The target is the protein TonB from Lishizhenia, possibly a single domain of it.

Target sequence: MKFTKFCLALSLCLMVFGIQAQENPEVPTTTPDEVATFVGGQKAMMTYLIDHVRYPDSAKQEGISGKVYLRFVVEKDGSISSVEVLKGVNELLDAQAKKAIEEMPAWTPAVADGLKVRSYVTLPINFELAK

Starting nanobody, numbered sequentially rather than by an antibody scheme: QVQLQESGGGSVQAGGSLRLSCVASGSVSDILATDWYRQAPGKQRELVAGISANGKINYGDFVKGRFTISRDNAKNTVYLQMDSLKPEDTAVYYCAALSSENLLPSGYYWGHGTQVTVSS

Co-folded model of the target and the binder:
């Protein structure tokens, strides 16, 4: 019987399949060439926050105020993921701030080396008491 | 301004352990998160571990329980305990701090890095 190279080619294919089973996701960049931006710029973003951030009544009654700092990922398609409170005020304010970020429309994504990339964005949400 | 000083790098055999330290000074009350990154020659920088001001911890997927990040607020120091080290962990390890002082265009201050070398 003739030994055929099909056995060697089949073995290499199995090795290649085994290697391809594990691929790590792209790490969001912290140093893009062009940062991710809210569509319409900072003014449009402030308008969005005013319209969508709710100040909980119980927090107002207790005089609880301050800044909630959130970090999130802007994906290559501009969608928002991985919203995290880095430094907060309390559970109620933190939850409202997180919800407002999660519900944002798609952003213009960051660019590195001429390509759209995942990137981190950090924003403060300021809860001030009105008089 | 935040300044960061890494220490604790060095050479170790596979299966060994190292503890990295990152001491922060300056405007330390403005720090929102402290992260460890690593970069091997010819590779992109990747997140190893991070700890937020709230104490929430994140690890890179490759860590798989081998590394532990912790913080001592009294010393303004973040630690990376690295156990079960592999040759693939050989890299320069960088401490990075995200500060509320400078959220755009870059919020990060970087240390100079510390070399970790793991031999077979």
């Amino acid at each position: 019987m003739k030994f055929t190279k099909f056995c060697l080619a089949l073995s290499l294919c199995l090795m290649v399949f085994g290697i391809q089973a594990q691929e790590n996701p792209e790490v969001p960049t912290t140093t893009p060439d062009e940062v991710a931006t809210f569509v319409g710029g900072q003014k449009a973003m402030m308008t969005y926050l005013i319209d969508h951030v709710r100040y909980p009544d119980s927090a107002k009654q207790e005089g609880i105020s301050g800044k909630v700092y959130l970090r999130f990922v802007v994906e290559k398609d501009g969608s928002i993921s991985s919203v995290e409170v880095l430094k907060g005020v309390n559970e109620l304010l933190d939850a409202q701030a997180k919800k407002a970020i999660e519900e944002m429309p798609a952003w213009t994504p960051a660019v590195a080396d001429g390509l759209k990339v995942r990137s981190y964005v950090t924003l403060p949400i300021n809860f001030e008491l009105a008089k | 301004q935040v300044q960061l000083q890494e220490s604790g790098g060095g050479s170790v055999q596979a299966g060994g352990s190292l503890r990295l330290s990152c001491v922060a000074s300056g405007s330390v009350s403005d720090i929102l998160a402290t992260d460890w990154y690593r970069q091997a020659p010819g590779k992109q920088r990747e997140l190893v571990a991070g700890i937020s001001a709230n104490g929430k911890i994140n690890y890179g997927d490759f860590v798989k329980g081998r590394f532990t990040i912790s913080r001592d607020n009294a010393k303004n120091t973040v630690y990376l305990q690295m156990d079960s080290l592999k040759p693939e962990d050989t890299a320069v390890y960088y401490c990075a701090a995200l500060s509320s002082e400078n959220l755009l265009p870059s919020g990060y201050y970087w240390g100079h890095g510390t070399q970790v070398t793991v031999s077979s």

All structures and outcomes here come from computational prediction, and none has been measured in an experiment.

## Trial 1: S29→Y, L32→V and A53→V

In the binder's CDR1, S29 makes a backbone hydrogen bond to target K87, and L32 rests against target Y69, L86 and K87. In CDR2, A53 touches K87 and pairs its backbone with that of L86. Substituting all three brings a large predicted loss. The variant has no reliable pose, and the loss cannot be assigned to any one substitution.

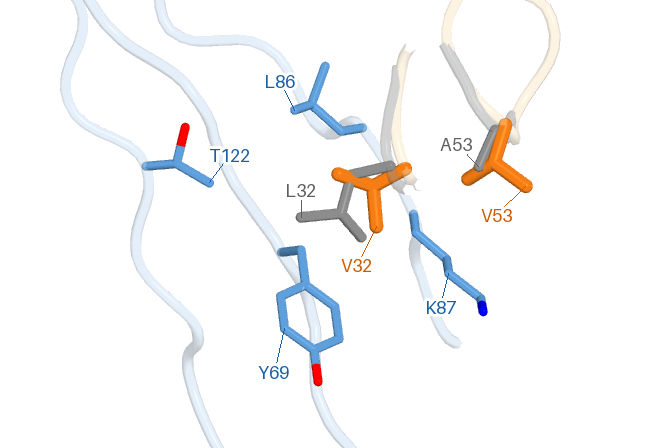
Binder substitutions L32→V and A53→V are overlaid on the earlier design's pose, with old side chains gray, new ones orange, and target Y69, L86, K87 and T122 blue. These views use one predicted model apiece and draw its polar contacts as dashes; a bond that most other predictions lack is treated as absent in the text.

## Trial 2: A53→L

Leucine alone replaces the CDR2 alanine that lies against target L86 and K87. Predicted binding is much weaker, and the binder cannot be placed with confidence. Leucine may fit poorly beside the backbone pairing, but no contacts are available to show why.

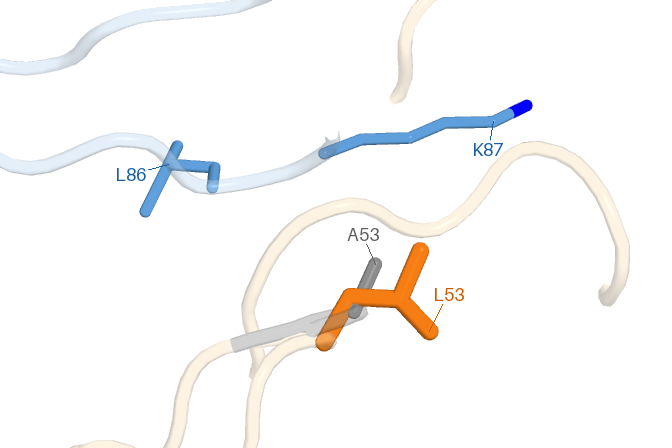
Binder A53→L is shown with target L86 and K87.

## Trial 3: L32→W

Tryptophan replaces the binder leucine that spans target Y69, L86 and K87. The variant ranks far worse and lacks a dependable pose. The rigid indole ring probably cannot reproduce leucine's fit among these side chains.

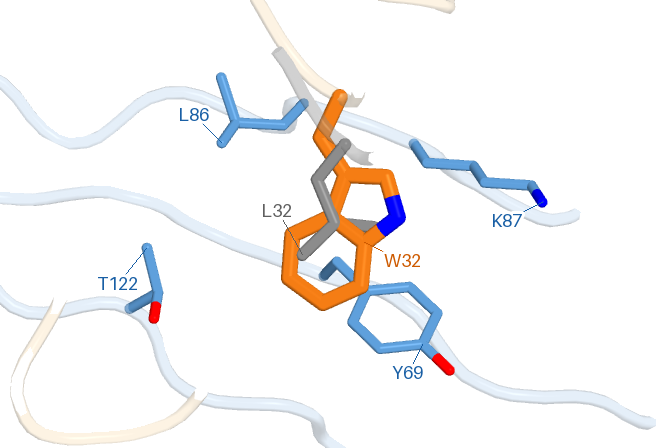
Binder L32→W is shown with target Y69, L86, K87 and T122.

## Trial 4: L32→A

The same leucine is shortened to alanine, leaving only a methyl group facing target Y69, L86 and K87. Computed binding goes down sharply, again without a settled pose. Since both a larger and a smaller residue lose, this patch appears to need a nonpolar side chain of about leucine's size and shape.

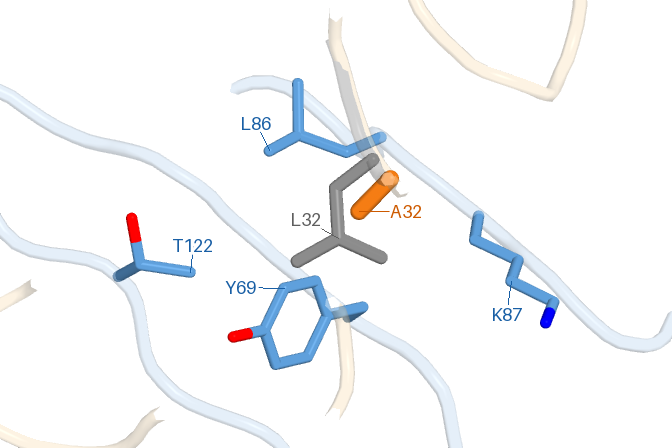
Binder L32→A is shown with target Y69, L86, K87 and T122.

## Trial 5: L32→F, S100→G and Y108→I

Binder L32 changes along with two CDR3 residues: S100, which touches target Y69, and Y108, which touches target T30 and hydrogen-bonds to R71. The combination is predicted to impair binding severely, and no reliable pose emerges. Isoleucine cannot supply tyrosine's side-chain hydrogen bond, and position 32 is already known to be sensitive, but the individual effects are not separable.

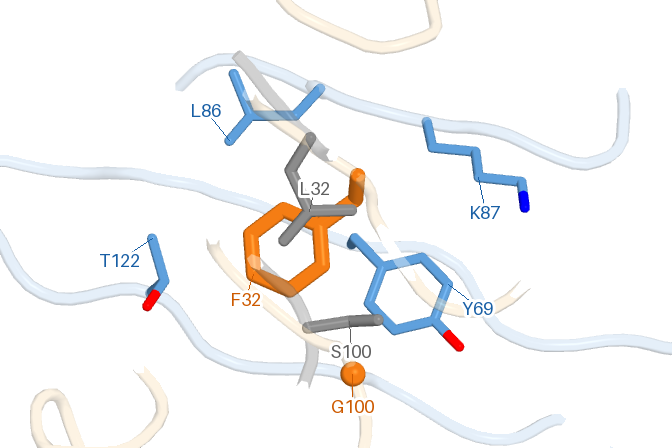
Binder L32→F and S100→G are shown with target Y69, L86, K87 and T122.

## Trial 6: A53→W

Tryptophan replaces the binder alanine that pairs with the backbone of target L86 and touches K87. Predicted binding is essentially unchanged, and the starting sequence remains the best design so far. W53 keeps both interactions, while binder P105 gains contact with target V35. Bulk alone therefore cannot explain the loss with leucine. A flat ring may lie along K87 more easily than a branched chain, though the contacts do not settle this.

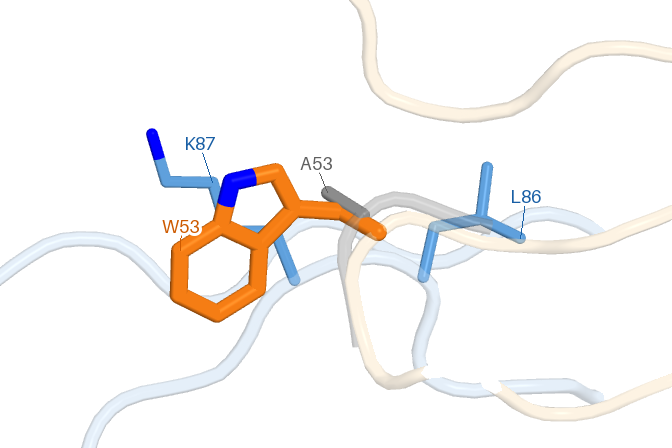
Binder A53→W is shown with target L86 and K87.

## Trial 7: N54→S

CDR2 residue N54 hydrogen-bonds to the backbone of target V85 and G88, pairs its own backbone with L86, and lies against L86 and K87. Replacing it with serine gives a large predicted loss and an uncertain pose. A short hydroxyl side chain probably cannot match the amide's reach and bonding geometry along this strand edge.

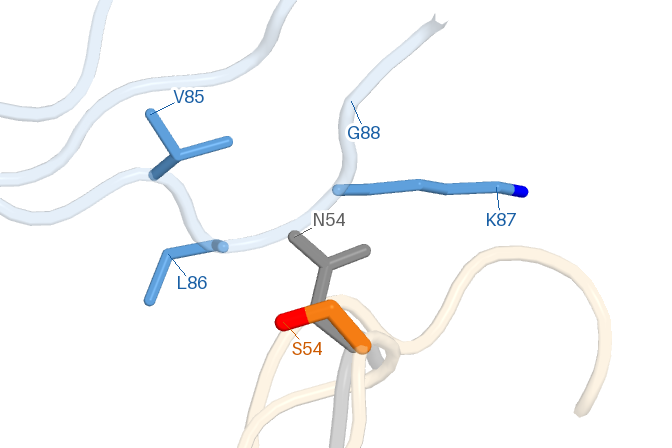
Binder N54→S is shown with target V85, L86, K87 and G88.

## Trial 8: N58→F

Phenylalanine replaces a CDR2 asparagine that only grazes target R71 and E84. The variant ranks worse and has no trustworthy pose. Asparagine's faint contacts explain little, but a nonpolar ring may be poorly suited to a place beside two charged residues.

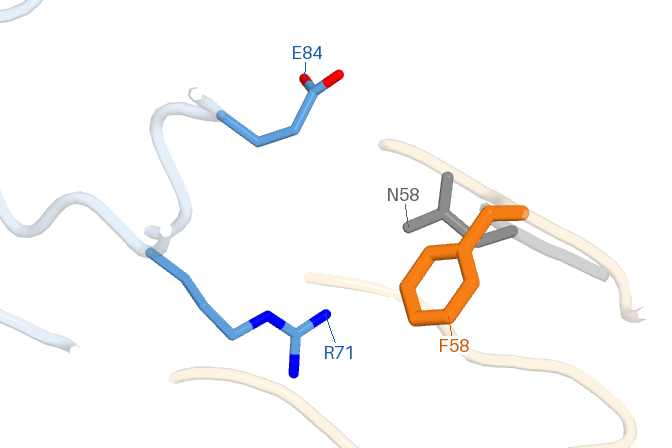
Binder N58→F is shown with target R71 and E84.

## Trial 9: K56→S

Binder K56, in CDR2, lies against target E84. Changing it to serine is predicted to improve binding, and this variant becomes the best design so far. S56 has only marginal contact with E84, so new contacts do not explain the gain. Despite its opposite charge, the lysine showed no salt bridge, and removing its long, flexible chain may let the loop settle more easily.

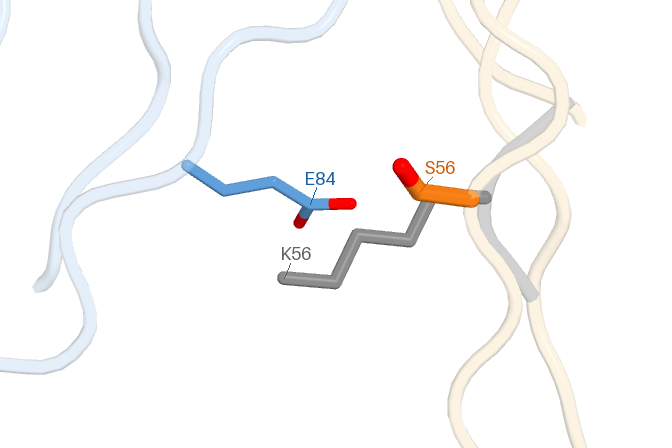
Binder K56→S is shown with target E84.

## Trial 10: A53→I, N54→Q and L103→Y

In the design carrying S56, binder A53 and N54 both pair with the backbone of target L86, while L103 in CDR3 touches target Y69, T122 and P124. With the three substitutions, computed binding goes down. I53 still touches K87, and Q54 keeps its packing and a hydrogen bond to G88, but both backbone bonds to L86 disappear. Y103 also loses contact with Y69. The broken pairing is a plausible cause, although no substitution is isolated.

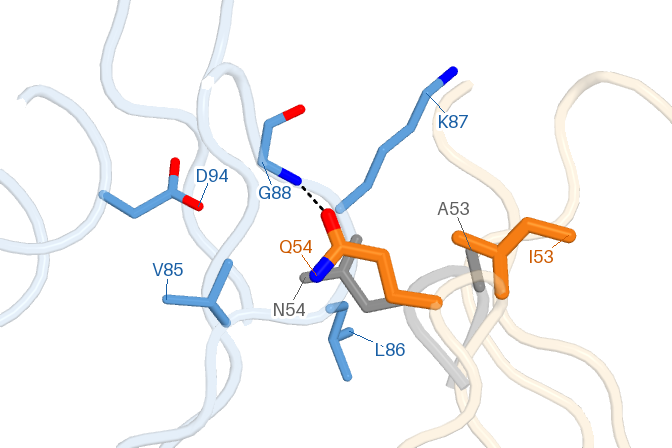
Binder N54→Q and A53→I are shown with target V85, L86, K87, G88 and D94.

## Trial 11: S52→A

This substitution removes the hydroxyl from a CDR2 serine that sits against target L86. Predicted binding is stronger, and A52 joins S56 in the best design so far. Alanine keeps the L86 contact, and its methyl group probably suits that nonpolar neighbor better. The gain comes even though binder N54 loses its contact with target K87 and its hydrogen bond to G88.

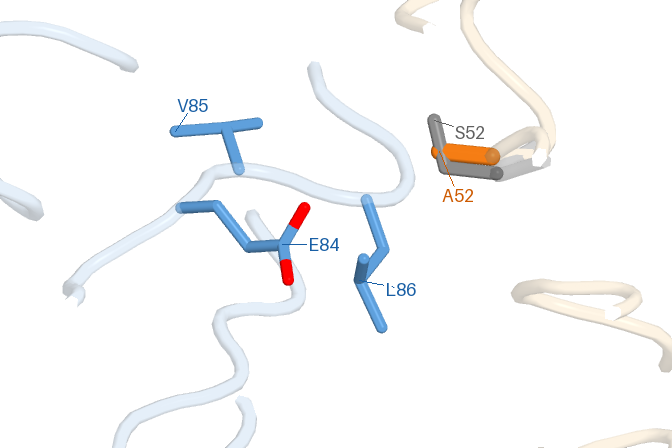
Binder S52→A is shown with target E84, V85 and L86.

## Trial 12: Y108→W

Tryptophan replaces the CDR3 tyrosine that touches target T30 and hydrogen-bonds to R71. The result is a large predicted loss. W108 still reaches T30, but the bond to R71 is gone. Tyrosine's hydroxyl can accept a hydrogen bond from arginine, whereas the indole NH is a donor, which likely explains the difference.

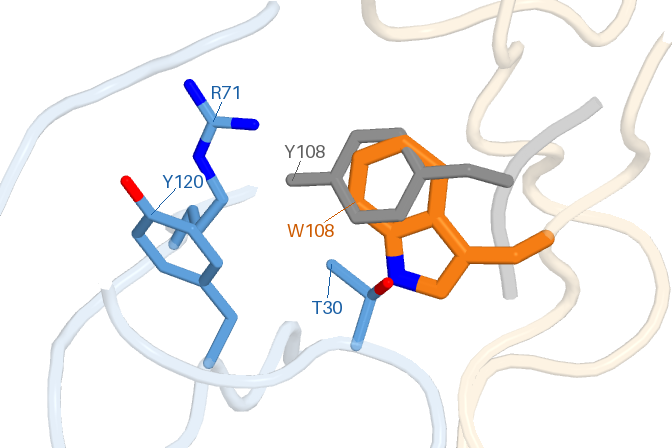
Binder Y108→W is shown with target T30, R71 and Y120.

## Trial 13: N54→W

Binder N54 now hydrogen-bonds to the backbone of target V85, and both pairs with and rests on L86. With tryptophan in its place, the design ranks far worse. W54 keeps the backbone pairing and spreads over target K87, G88, V89 and D94, but loses the V85 bond and the L86 packing. Elsewhere, binder L47 reaches target V27, and binder S56 hydrogen-bonds to target E84. These additions apparently cannot replace asparagine's specific fit, consistent with the serine result.

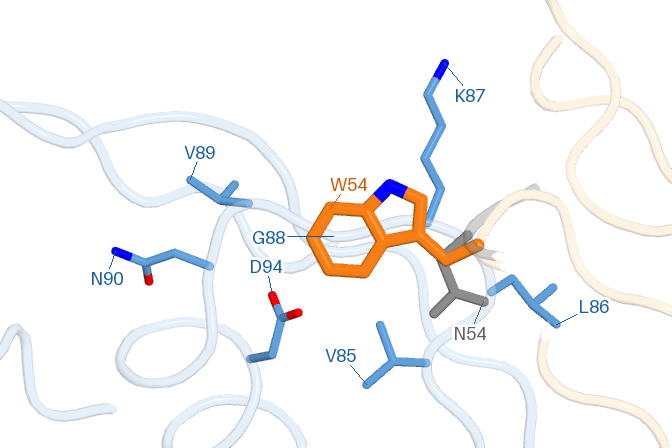
Binder N54→W is shown with target V85, L86, K87, G88, V89, N90 and D94.

## Trial 14: S100→D, L103→Y and L104→F

In CDR3, S100 touches target Y69, L103 spans Y69, T122 and P124, and L104 only brushes T122 and L123. Together the substitutions are predicted to impair binding. D100 stays against Y69, Y103 loses that contact as in trial 10, and F104 makes no persistent contact with the target. Poorer packing may contribute, as may the new charge, but their shares are unknown.

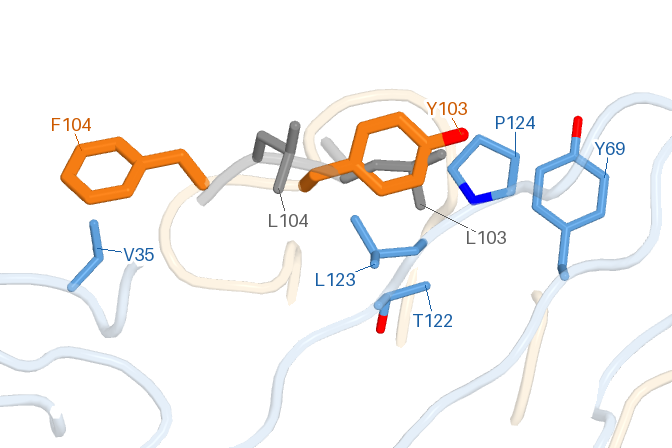
Binder L103→Y and L104→F are shown with target V35, Y69, T122, L123 and P124.

## Trial 15: V28→I, N58→R and P105→N

Binder V28 in CDR1 has no stable target contact, N58 grazes target R71 and E84, and P105 in CDR3 touches target V35. The three substitutions give a predicted gain, and all are kept. R58 hydrogen-bonds to target Y120, although it brings a positive charge close to R71. Neither I28 nor N105 contacts the target steadily, and binder L103 loses target P124. The new bond may help, but the gain belongs to the combination.

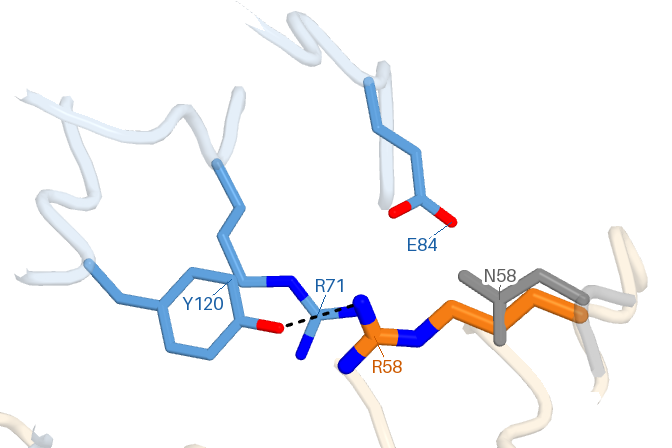
Binder N58→R is shown with target R71, E84 and Y120.

## The resulting design

The best design overall carries V28→I, S52→A, K56→S, N58→R and P105→N. It ranks far better than the starting nanobody, and its interface is predicted with confidence.

Final sequence: QVQLQESGGGSVQAGGSLRLSCVASGSISDILATDWYRQAPGKQRELVAGIAANGSIRYGDFVKGRFTISRDNAKNTVYLQMDSLKPEDTAVYYCAALSSENLLNSGYYWGHGTQVTVSS

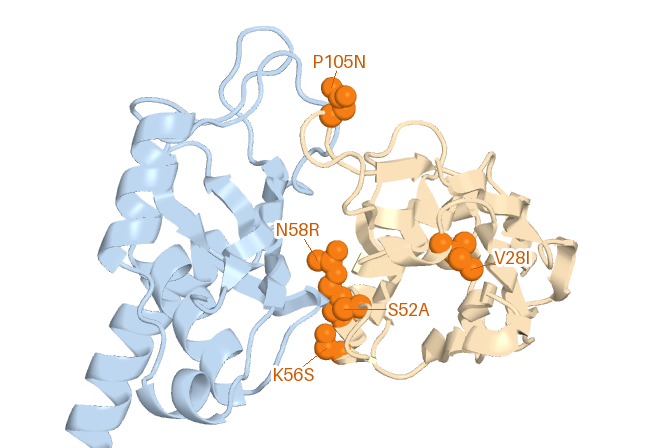
The whole final complex shows the target in pale blue, the binder in pale orange, and side chains that differ from the start as orange spheres.

## What the predictions favor

The predictions favor a binder anchored on the target strand around L86. Binder L32 supplies a medium-sized nonpolar side chain against target Y69, L86 and K87, while binder A33 and A52 add small nonpolar contacts with L86. Binder A53 and N54 pair with the L86 backbone, and asparagine is the preferred residue at 54, where it also bonds to target V85. Position 53 accepts alanine or tryptophan, but not leucine.

Target R71 is met by a salt bridge from binder D35, which was never varied, and a hydrogen bond from binder Y108. Nearby, serine is favored over lysine at binder position 56, and arginine at 58 can reach target Y120, though it was tried only in combination. In CDR3, L98 and L103 cover target T122, S100 touches Y69, and S106 bonds to the backbone of T30.

The predictions argue against resizing L32, replacing N54, disturbing the backbone pairing, removing the Y108 hydroxyl, or placing phenylalanine at 58. Both combinations containing L103→Y also rank worse. Extra bulk offers no predicted advantage when it costs a well-placed hydrogen bond.